# Changes to a nanobody directed at IS66 family transposase OrfD

The target is the IS66 family transposase OrfD from Oleiphilus messinensis, or possibly one domain of it. The site considered here spans helices and adjoining loops, with hydrophobic, polar and charged side chains.

Target sequence: MADKKAYQEWKTKAEQVRQISSDKKLARWQKAHLAGKALMGIDLNGLQSKHRRKFLNTISQINRILANYQLDSFDDYQKISEDELSEIIRLLKALTPP

Starting binder, a 115-residue nanobody (VHH): QVQLVESGGGLVQAGGSLRLSCAASGFSSEGGNFAWYRQAPGKEREWVAAIYADGGSTKYADSVKGRFTISRDNAKNTVYLQMNSLKPEDTAVYYCYVLYLLGYWGQGTQVTVSA

This is the structural model for those sequences.
């Protein structure tokens, strides 16, 4: 059953993603990495099935891009092309609660 | 905050079995693409098996196909590697790896297979 706490956390993290994405001090690879990290702790079991599925579908799209790279450390996001970084950021920004 | 902790390694005779566990915390592991890697002394780390978030499809290195089975229990945030018909060549440190917006490694568990 849906958990109000999980949706509140998602809302808070989505705002962090928006702020990270707009931070002019960050390189694009830093934006993608930090925005992804911000979303990482959300308890998917606290979401309704349809919202959990949407979240997981978006993560899967990002992971398909990331699977083309060997990402062993935070700095390895620098290996990702600028076009793919932009797509990852777009997907992360679109990952908002209902 | 993401943490992967492997367990279940040990000493076993050839032909024996072991089950490795990888307990994940700090994220919802259901969305993760998990893999097991292994590294024998003096050799490079090599991929062993993978299990994907997309309904749990699996892939195996040729050297372990038919002997090892990777599985996941999303309720427990845990991934397993069932290793049967073990050979001395399987001796290695086994590492859990997850891709979930970044790649994360566990610290490894030793598996030693004696003749």

All structures and binding outcomes are computer predictions, not measurements. Numbering runs sequentially along each chain rather than by an antibody scheme, and residues belong to the binder unless assigned to the target. Each step modifies the current lead, the best design so far. Initially this is the starting nanobody, which cannot be placed reliably on the target.

Step 1. With G31S in CDR1 and L99W in CDR3, the binder is predicted to hold the target more loosely. Neither design has a dependable binding mode, so contacts cannot explain the loss. Both changes are dropped.

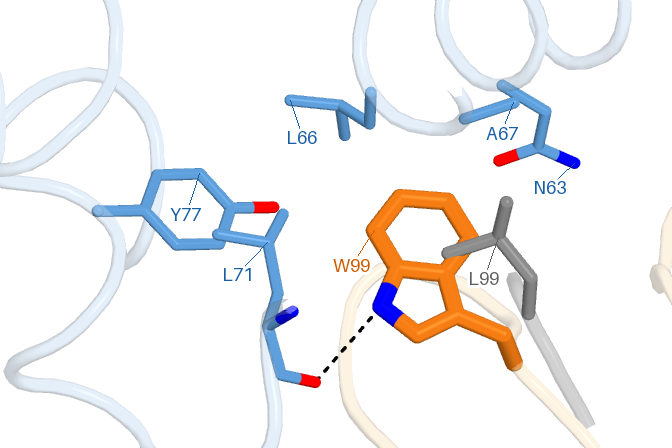
L99W near target N63, L66 and A67, with the old side chain gray, the new one orange and target residues blue. Each close-up shows one of several predicted models, with close polar atoms joined by dashes; the text counts only contacts that most of the models share.

Step 2. Carrying G103D in CDR3, the binder is impaired in predicted binding relative to the current lead. A flexible glycine gives way to a charged residue, but placement remains too uncertain to show why this hurts. G103 stays.

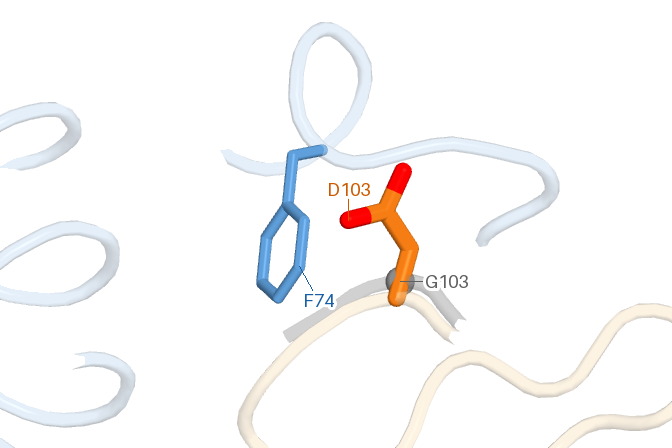
G103D beside target F74, with the old binder overlaid on the new pose.

Step 3. With S28M applied in CDR1, computed binding is roughly maintained. The longer, hydrophobic side chain brings no well-defined binding mode, and the change is not kept.

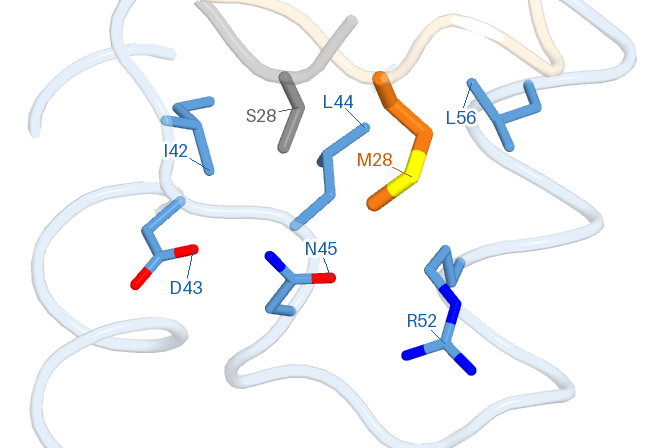
S28M with target L44, R52 and L56.

Step 4. If L99F and Y100W are introduced into CDR3, binding is expected to stay about the same. The added aromatic bulk leaves the complex unresolved, and the individual effects cannot be separated. The current lead stands.

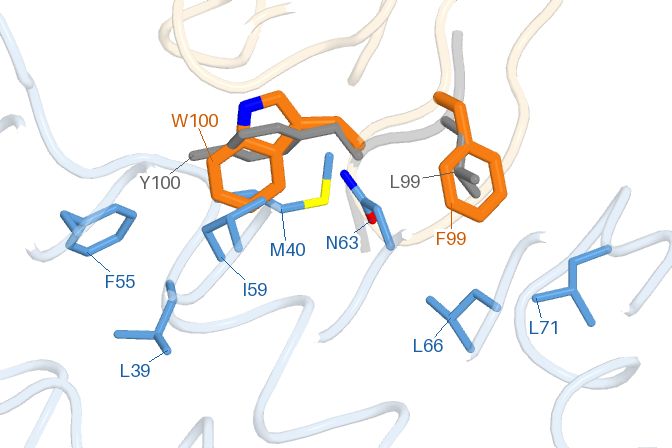
L99F and Y100W with target M40, I59, N63 and L66.

Step 5. Carrying Y100N and L101P in CDR3, the binder forms a weaker predicted interaction than the current lead. The pair removes hydrophobic surface and restricts the backbone, though no reliable structure shows whether either matters. Both are discarded.

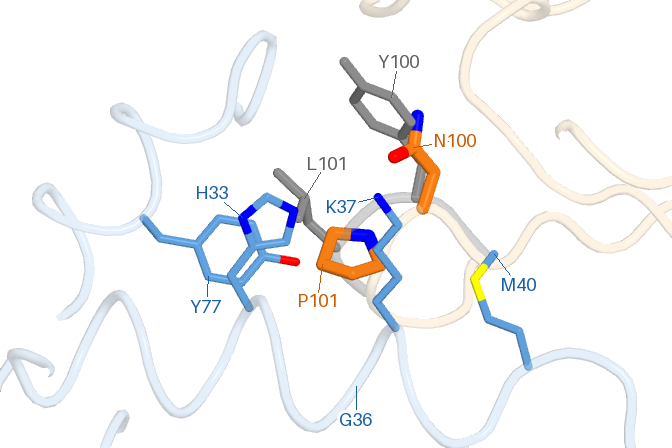
Y100N and L101P near target G36, M40 and Y77, with the old binder overlaid on the new pose.

Step 6. L99Y with Y100D is a predicted loss for binding. These CDR3 changes add a ring at one position and trade a ring for a charge at the next, but there are no trustworthy contacts to interpret. Neither is kept.

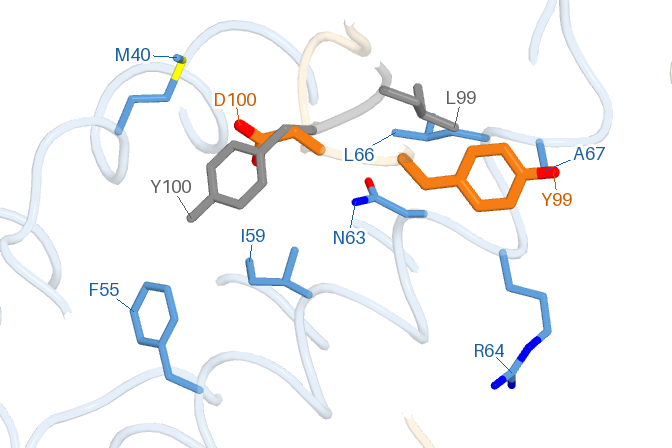
L99Y and Y100D with target M40, I59, L66 and A67.

Step 7. Once S28P is made in CDR1, the binder is predicted to bind more tightly. It now takes a defined position, with P28 against target L44. Since hydrophobic methionine did not help here, proline's restraint of the loop may matter more than its nonpolar surface alone. This variant becomes the current lead.

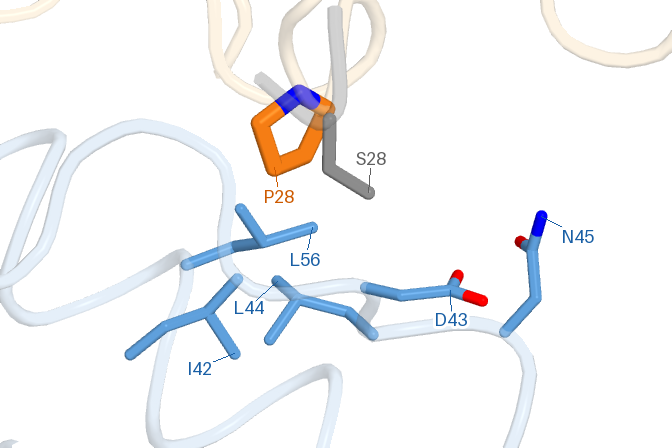
S28P with target I42, L44 and L56.

Step 8. Carrying L102G in CDR3, the binder improves on the current lead in modelled binding. L102 lay against target loop residues L71, D72, S73 and F74, whereas glycine only grazes target L66, L71 and Y77. F27 gains packing with target M40 as Y104 loses it, and G103 loses a backbone hydrogen bond to target L71. These contacts do not readily explain the gain; glycine may let CDR3 turn with less strain. The change is kept.

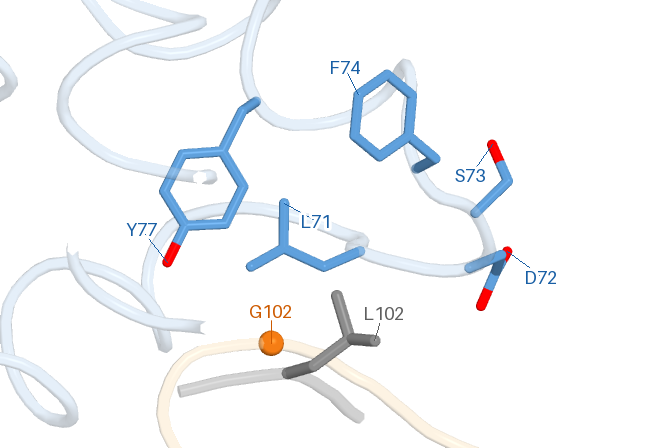
L102G with target L71, D72, S73, F74 and Y77.

Step 9. With T58I in CDR2 and G103P in CDR3, predicted binding is enhanced. Position 58 makes no consistent contact before or after. G103 only brushed target L71 and D72, while P103 rests along the target loop from L71 to F74. D54 gains a hydrogen bond to target S60 and a salt bridge with target R64, and Y104 returns to target M40. L99 loses packing with target N63, and W105 a hydrogen bond to target D72. The proline ring is a plausible contributor, but neither change is tested alone. Both are carried forward.

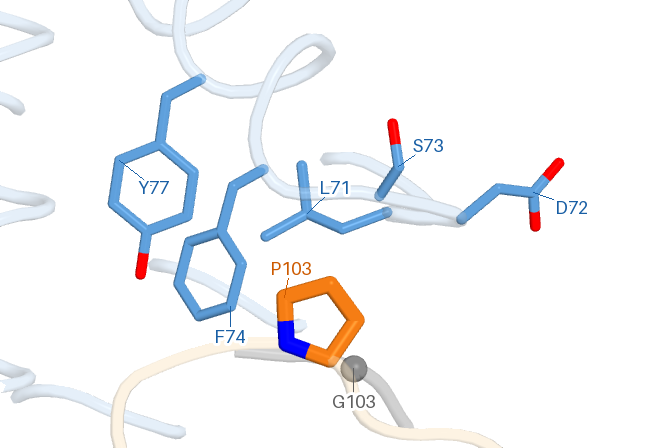
G103P with target L71, D72, S73 and F74.

Step 10. If G31Y is introduced into CDR1, binding is expected to improve. Position 31 retains its backbone hydrogen bond to target N63 and adds a ring against target L56. Covering this leucine with an aromatic side chain apparently outweighs the losses: E30 gives up its own packing there and its salt bridge with target R52, and F27 eases away from target M40. Y31 joins the current lead.

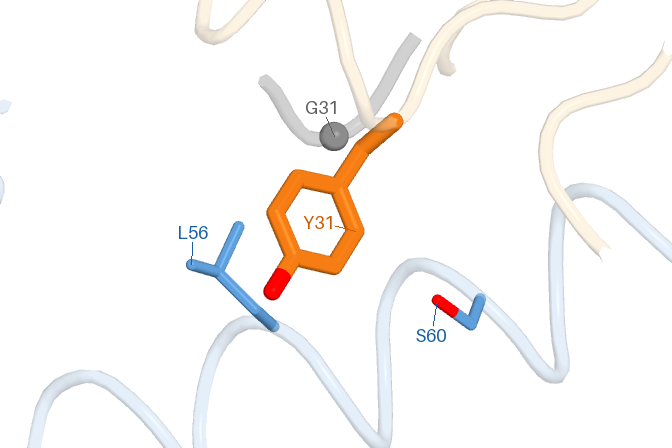
G31Y with target L56 and S60.

Step 11. Carrying L99F, the binder forms a far weaker predicted interaction than the current lead. Leucine sat against target L66 and A67; phenylalanine meets target L66 and Y77. Y52 picks up target A67, and L101 reaches target G36 and L39 but loses target I62 and its backbone hydrogen bond to target N63. The D54 salt bridge also breaks. The ring probably displaces CDR3 from a better fit, and L99 stays.

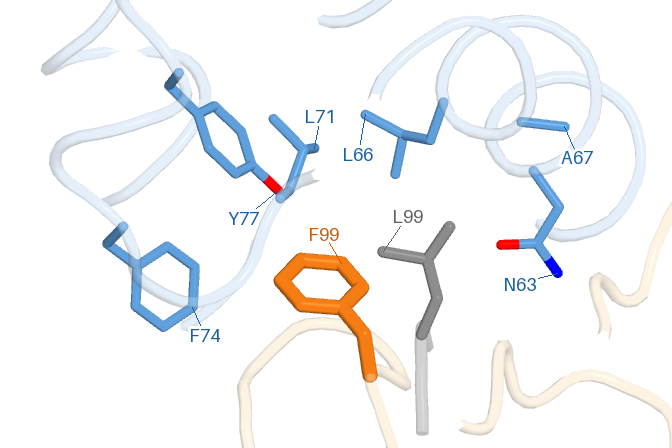
L99F with target L66, A67 and Y77.

Step 12. L101R is a large loss for computed binding. Leucine nestled among target M40, I59 and I62, with its backbone bonded to target N63. With arginine, the binder can no longer be placed reliably, presumably because a charge is poorly tolerated in this hydrophobic patch. The change is dropped.

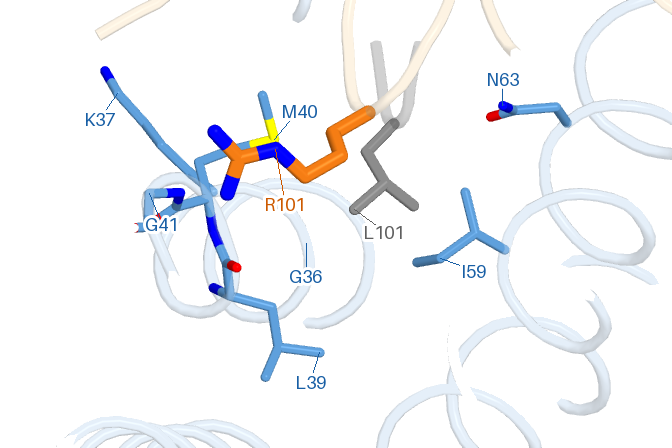
L101R near target M40, I59 and N63, with the variant overlaid on the earlier design's pose.

Step 13. Once F27T and Y31F are made in CDR1, the binder is predicted to bind much more loosely. T27 loses the light touch that F27 had on target M40. F31 preserves the tyrosine's contacts and adds target L44, while the L101 backbone bonds to target Y77 and Y104 meets target M40. The contacts leave the decline unexplained, and either change could be responsible. Neither is kept.

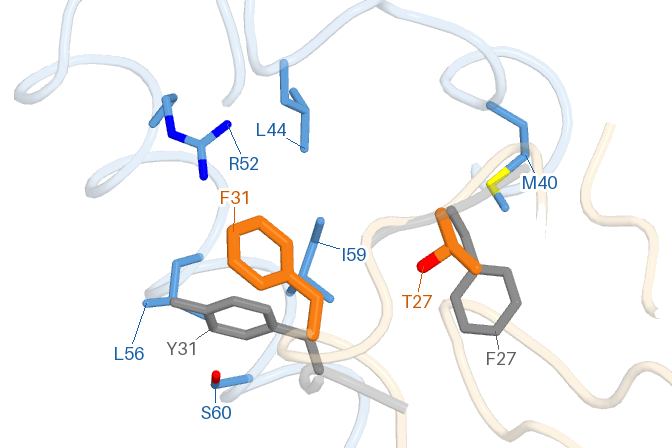
F27T and Y31F with target M40, L44 and L56.

Step 14. Carrying L101G, the binder is severely impaired in predicted binding relative to the current lead. The backbone still bonds to target N63 and adds target Y77, and Y104 gains target M40. However, leucine's packing with target M40, I59 and I62 disappears, as does the D54 salt bridge. Backbone hydrogen bonds seem unable to replace a buried hydrophobic side chain, and L101 stays.

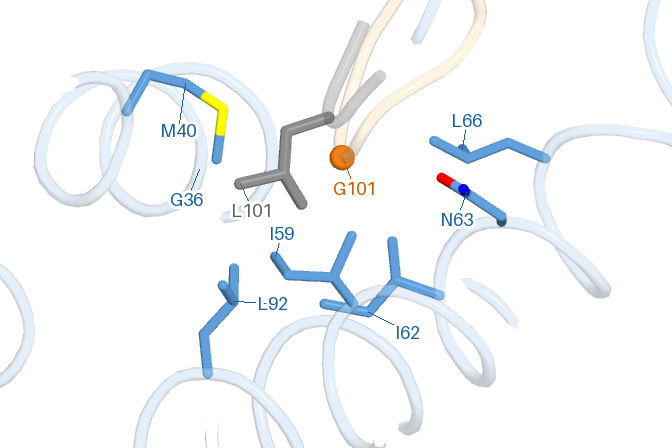
L101G with target M40, I59, I62 and N63.

Step 15. With L101Y applied, modelled binding is sharply reduced. Tyrosine leaves target I59 but contacts target G36, M40, I62, F74, Y77, I88 and L92. It hydrogen-bonds to the backbone of target A32, and through its own backbone to target N63 and Y77. Y100 gains target L56, while L99 loses target A67 and Y104 loses target F74. The larger ring may reach deeper at the expense of its neighbours' fit, so more contacts need not mean a better design. The change is discarded.

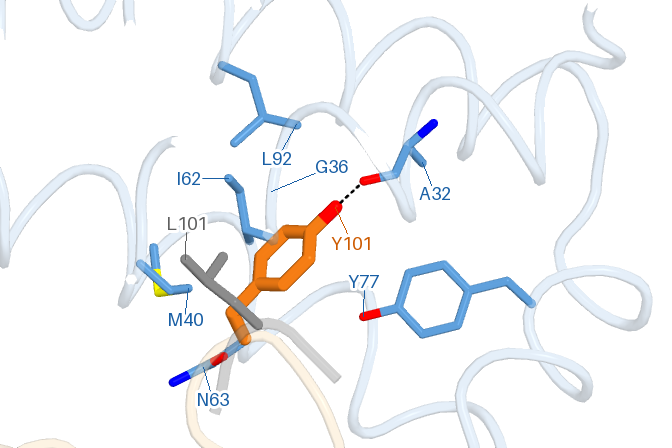
L101Y with target A32, M40, I62, Y77 and L92.

Step 16. If Y104S is introduced into CDR3, binding is expected to weaken greatly. Tyrosine lay against target F74, whereas serine only skims target M40. V2 gains target M40 and L101 gains target G36 and L39, but the D54 salt bridge and the contact between L99 and target A67 are lost. The aromatic pairing probably helps seat the loop, and Y104 is retained.

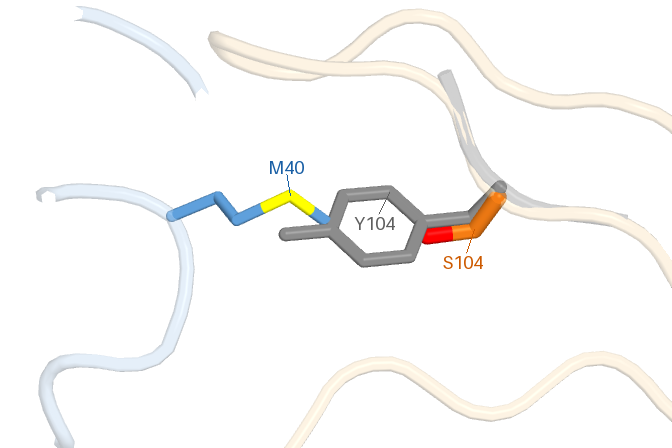
Y104S beside target M40, with the old binder overlaid on the new pose.

Step 17. Carrying Y100D, the binder forms a much weaker computed interaction than the current lead. Tyrosine covered target M40 and I59; aspartate keeps only the methionine, and the binder shifts on the target. A short, charged side chain likely suits this nonpolar surface poorly. Y100 stays.

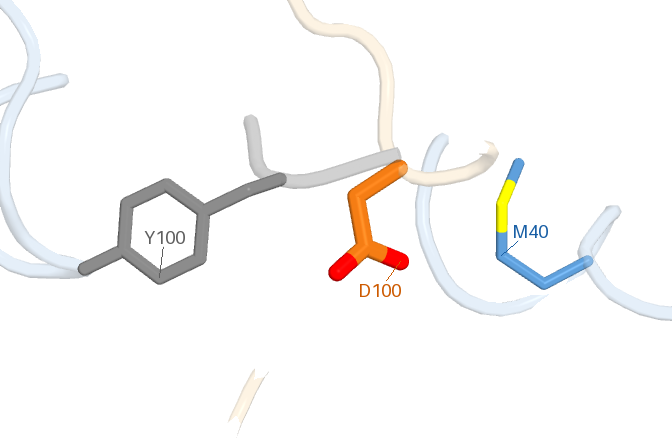
Y100D beside target M40, with the old binder overlaid on the new pose.

Step 18. Y97M, at the start of CDR3, is a major predicted loss for binding. Tyrosine hydrogen-bonded to the backbone of target L71, while methionine has no hydroxyl and hardly reaches that residue. This suggests that the bond is an important anchor to the target loop. The change is dropped.

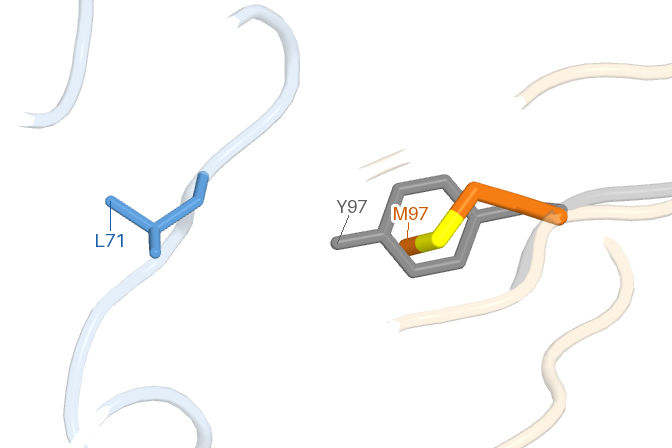
Y97M with target L71.

Step 19. Once F27W and L101Y are made, the binder is predicted to bind far more loosely. F27 had grazed target M40 and L101 had occupied the hydrophobic patch, but the variant has no dependable placement. L101Y was already damaging alone, and W27 does not rescue it. Neither is kept.

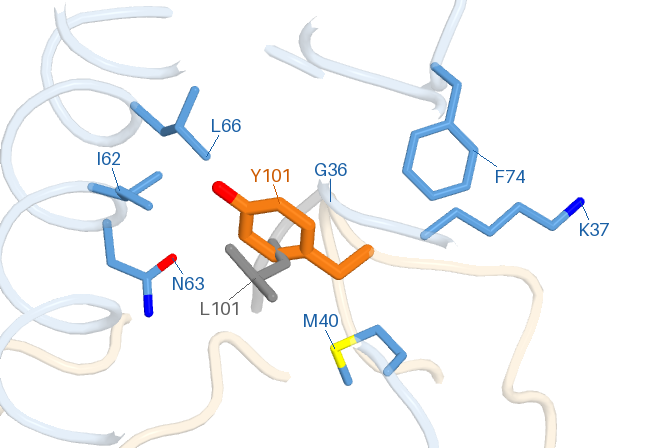
L101Y with target G36, M40, I62 and F74.

The best design overall is the one from step 10, carrying S28P, G31Y, T58I, L102G and G103P. Its predicted binding is far better than that of the starting nanobody, and its interface is modelled with confidence.

Final sequence: QVQLVESGGGLVQAGGSLRLSCAASGFPSEYGNFAWYRQAPGKEREWVAAIYADGGSIKYADSVKGRFTISRDNAKNTVYLQMNSLKPEDTAVYYCYVLYLGPYWGQGTQVTVSA

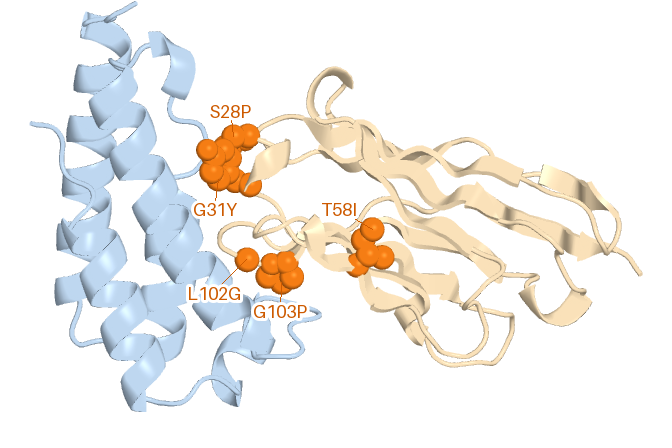
The final complex, with the target pale blue, the binder pale orange and side chains that differ from the start as orange spheres.

For this target, the predictions favor an interface carried mainly by CDR3. Medium-sized aliphatic side chains suit two positions: L101 against target M40, I59 and I62, and L99 against target L66 and A67. Aromatic rings suit position 100, over target M40 and I59, and position 104, against target F74. The target loop from L71 to F74 is engaged by the Y97 hydroxyl, P103 and framework W105, while glycine at 102 bonds through its backbone to target Y77.

Outside CDR3, the predictions favor proline at 28, possibly for loop shape, and tyrosine at 31 over target L56. The backbones of Y31 and L101 both bond to target N63, and acidic D54 pairs with target R64, although position 54 is never varied. The predictions argue against the charged replacements tried at 100 and 101, aromatic bulk at 99 or 101, very small residues at 101 or 104, and loss of the hydrogen-bonding tyrosine at 97.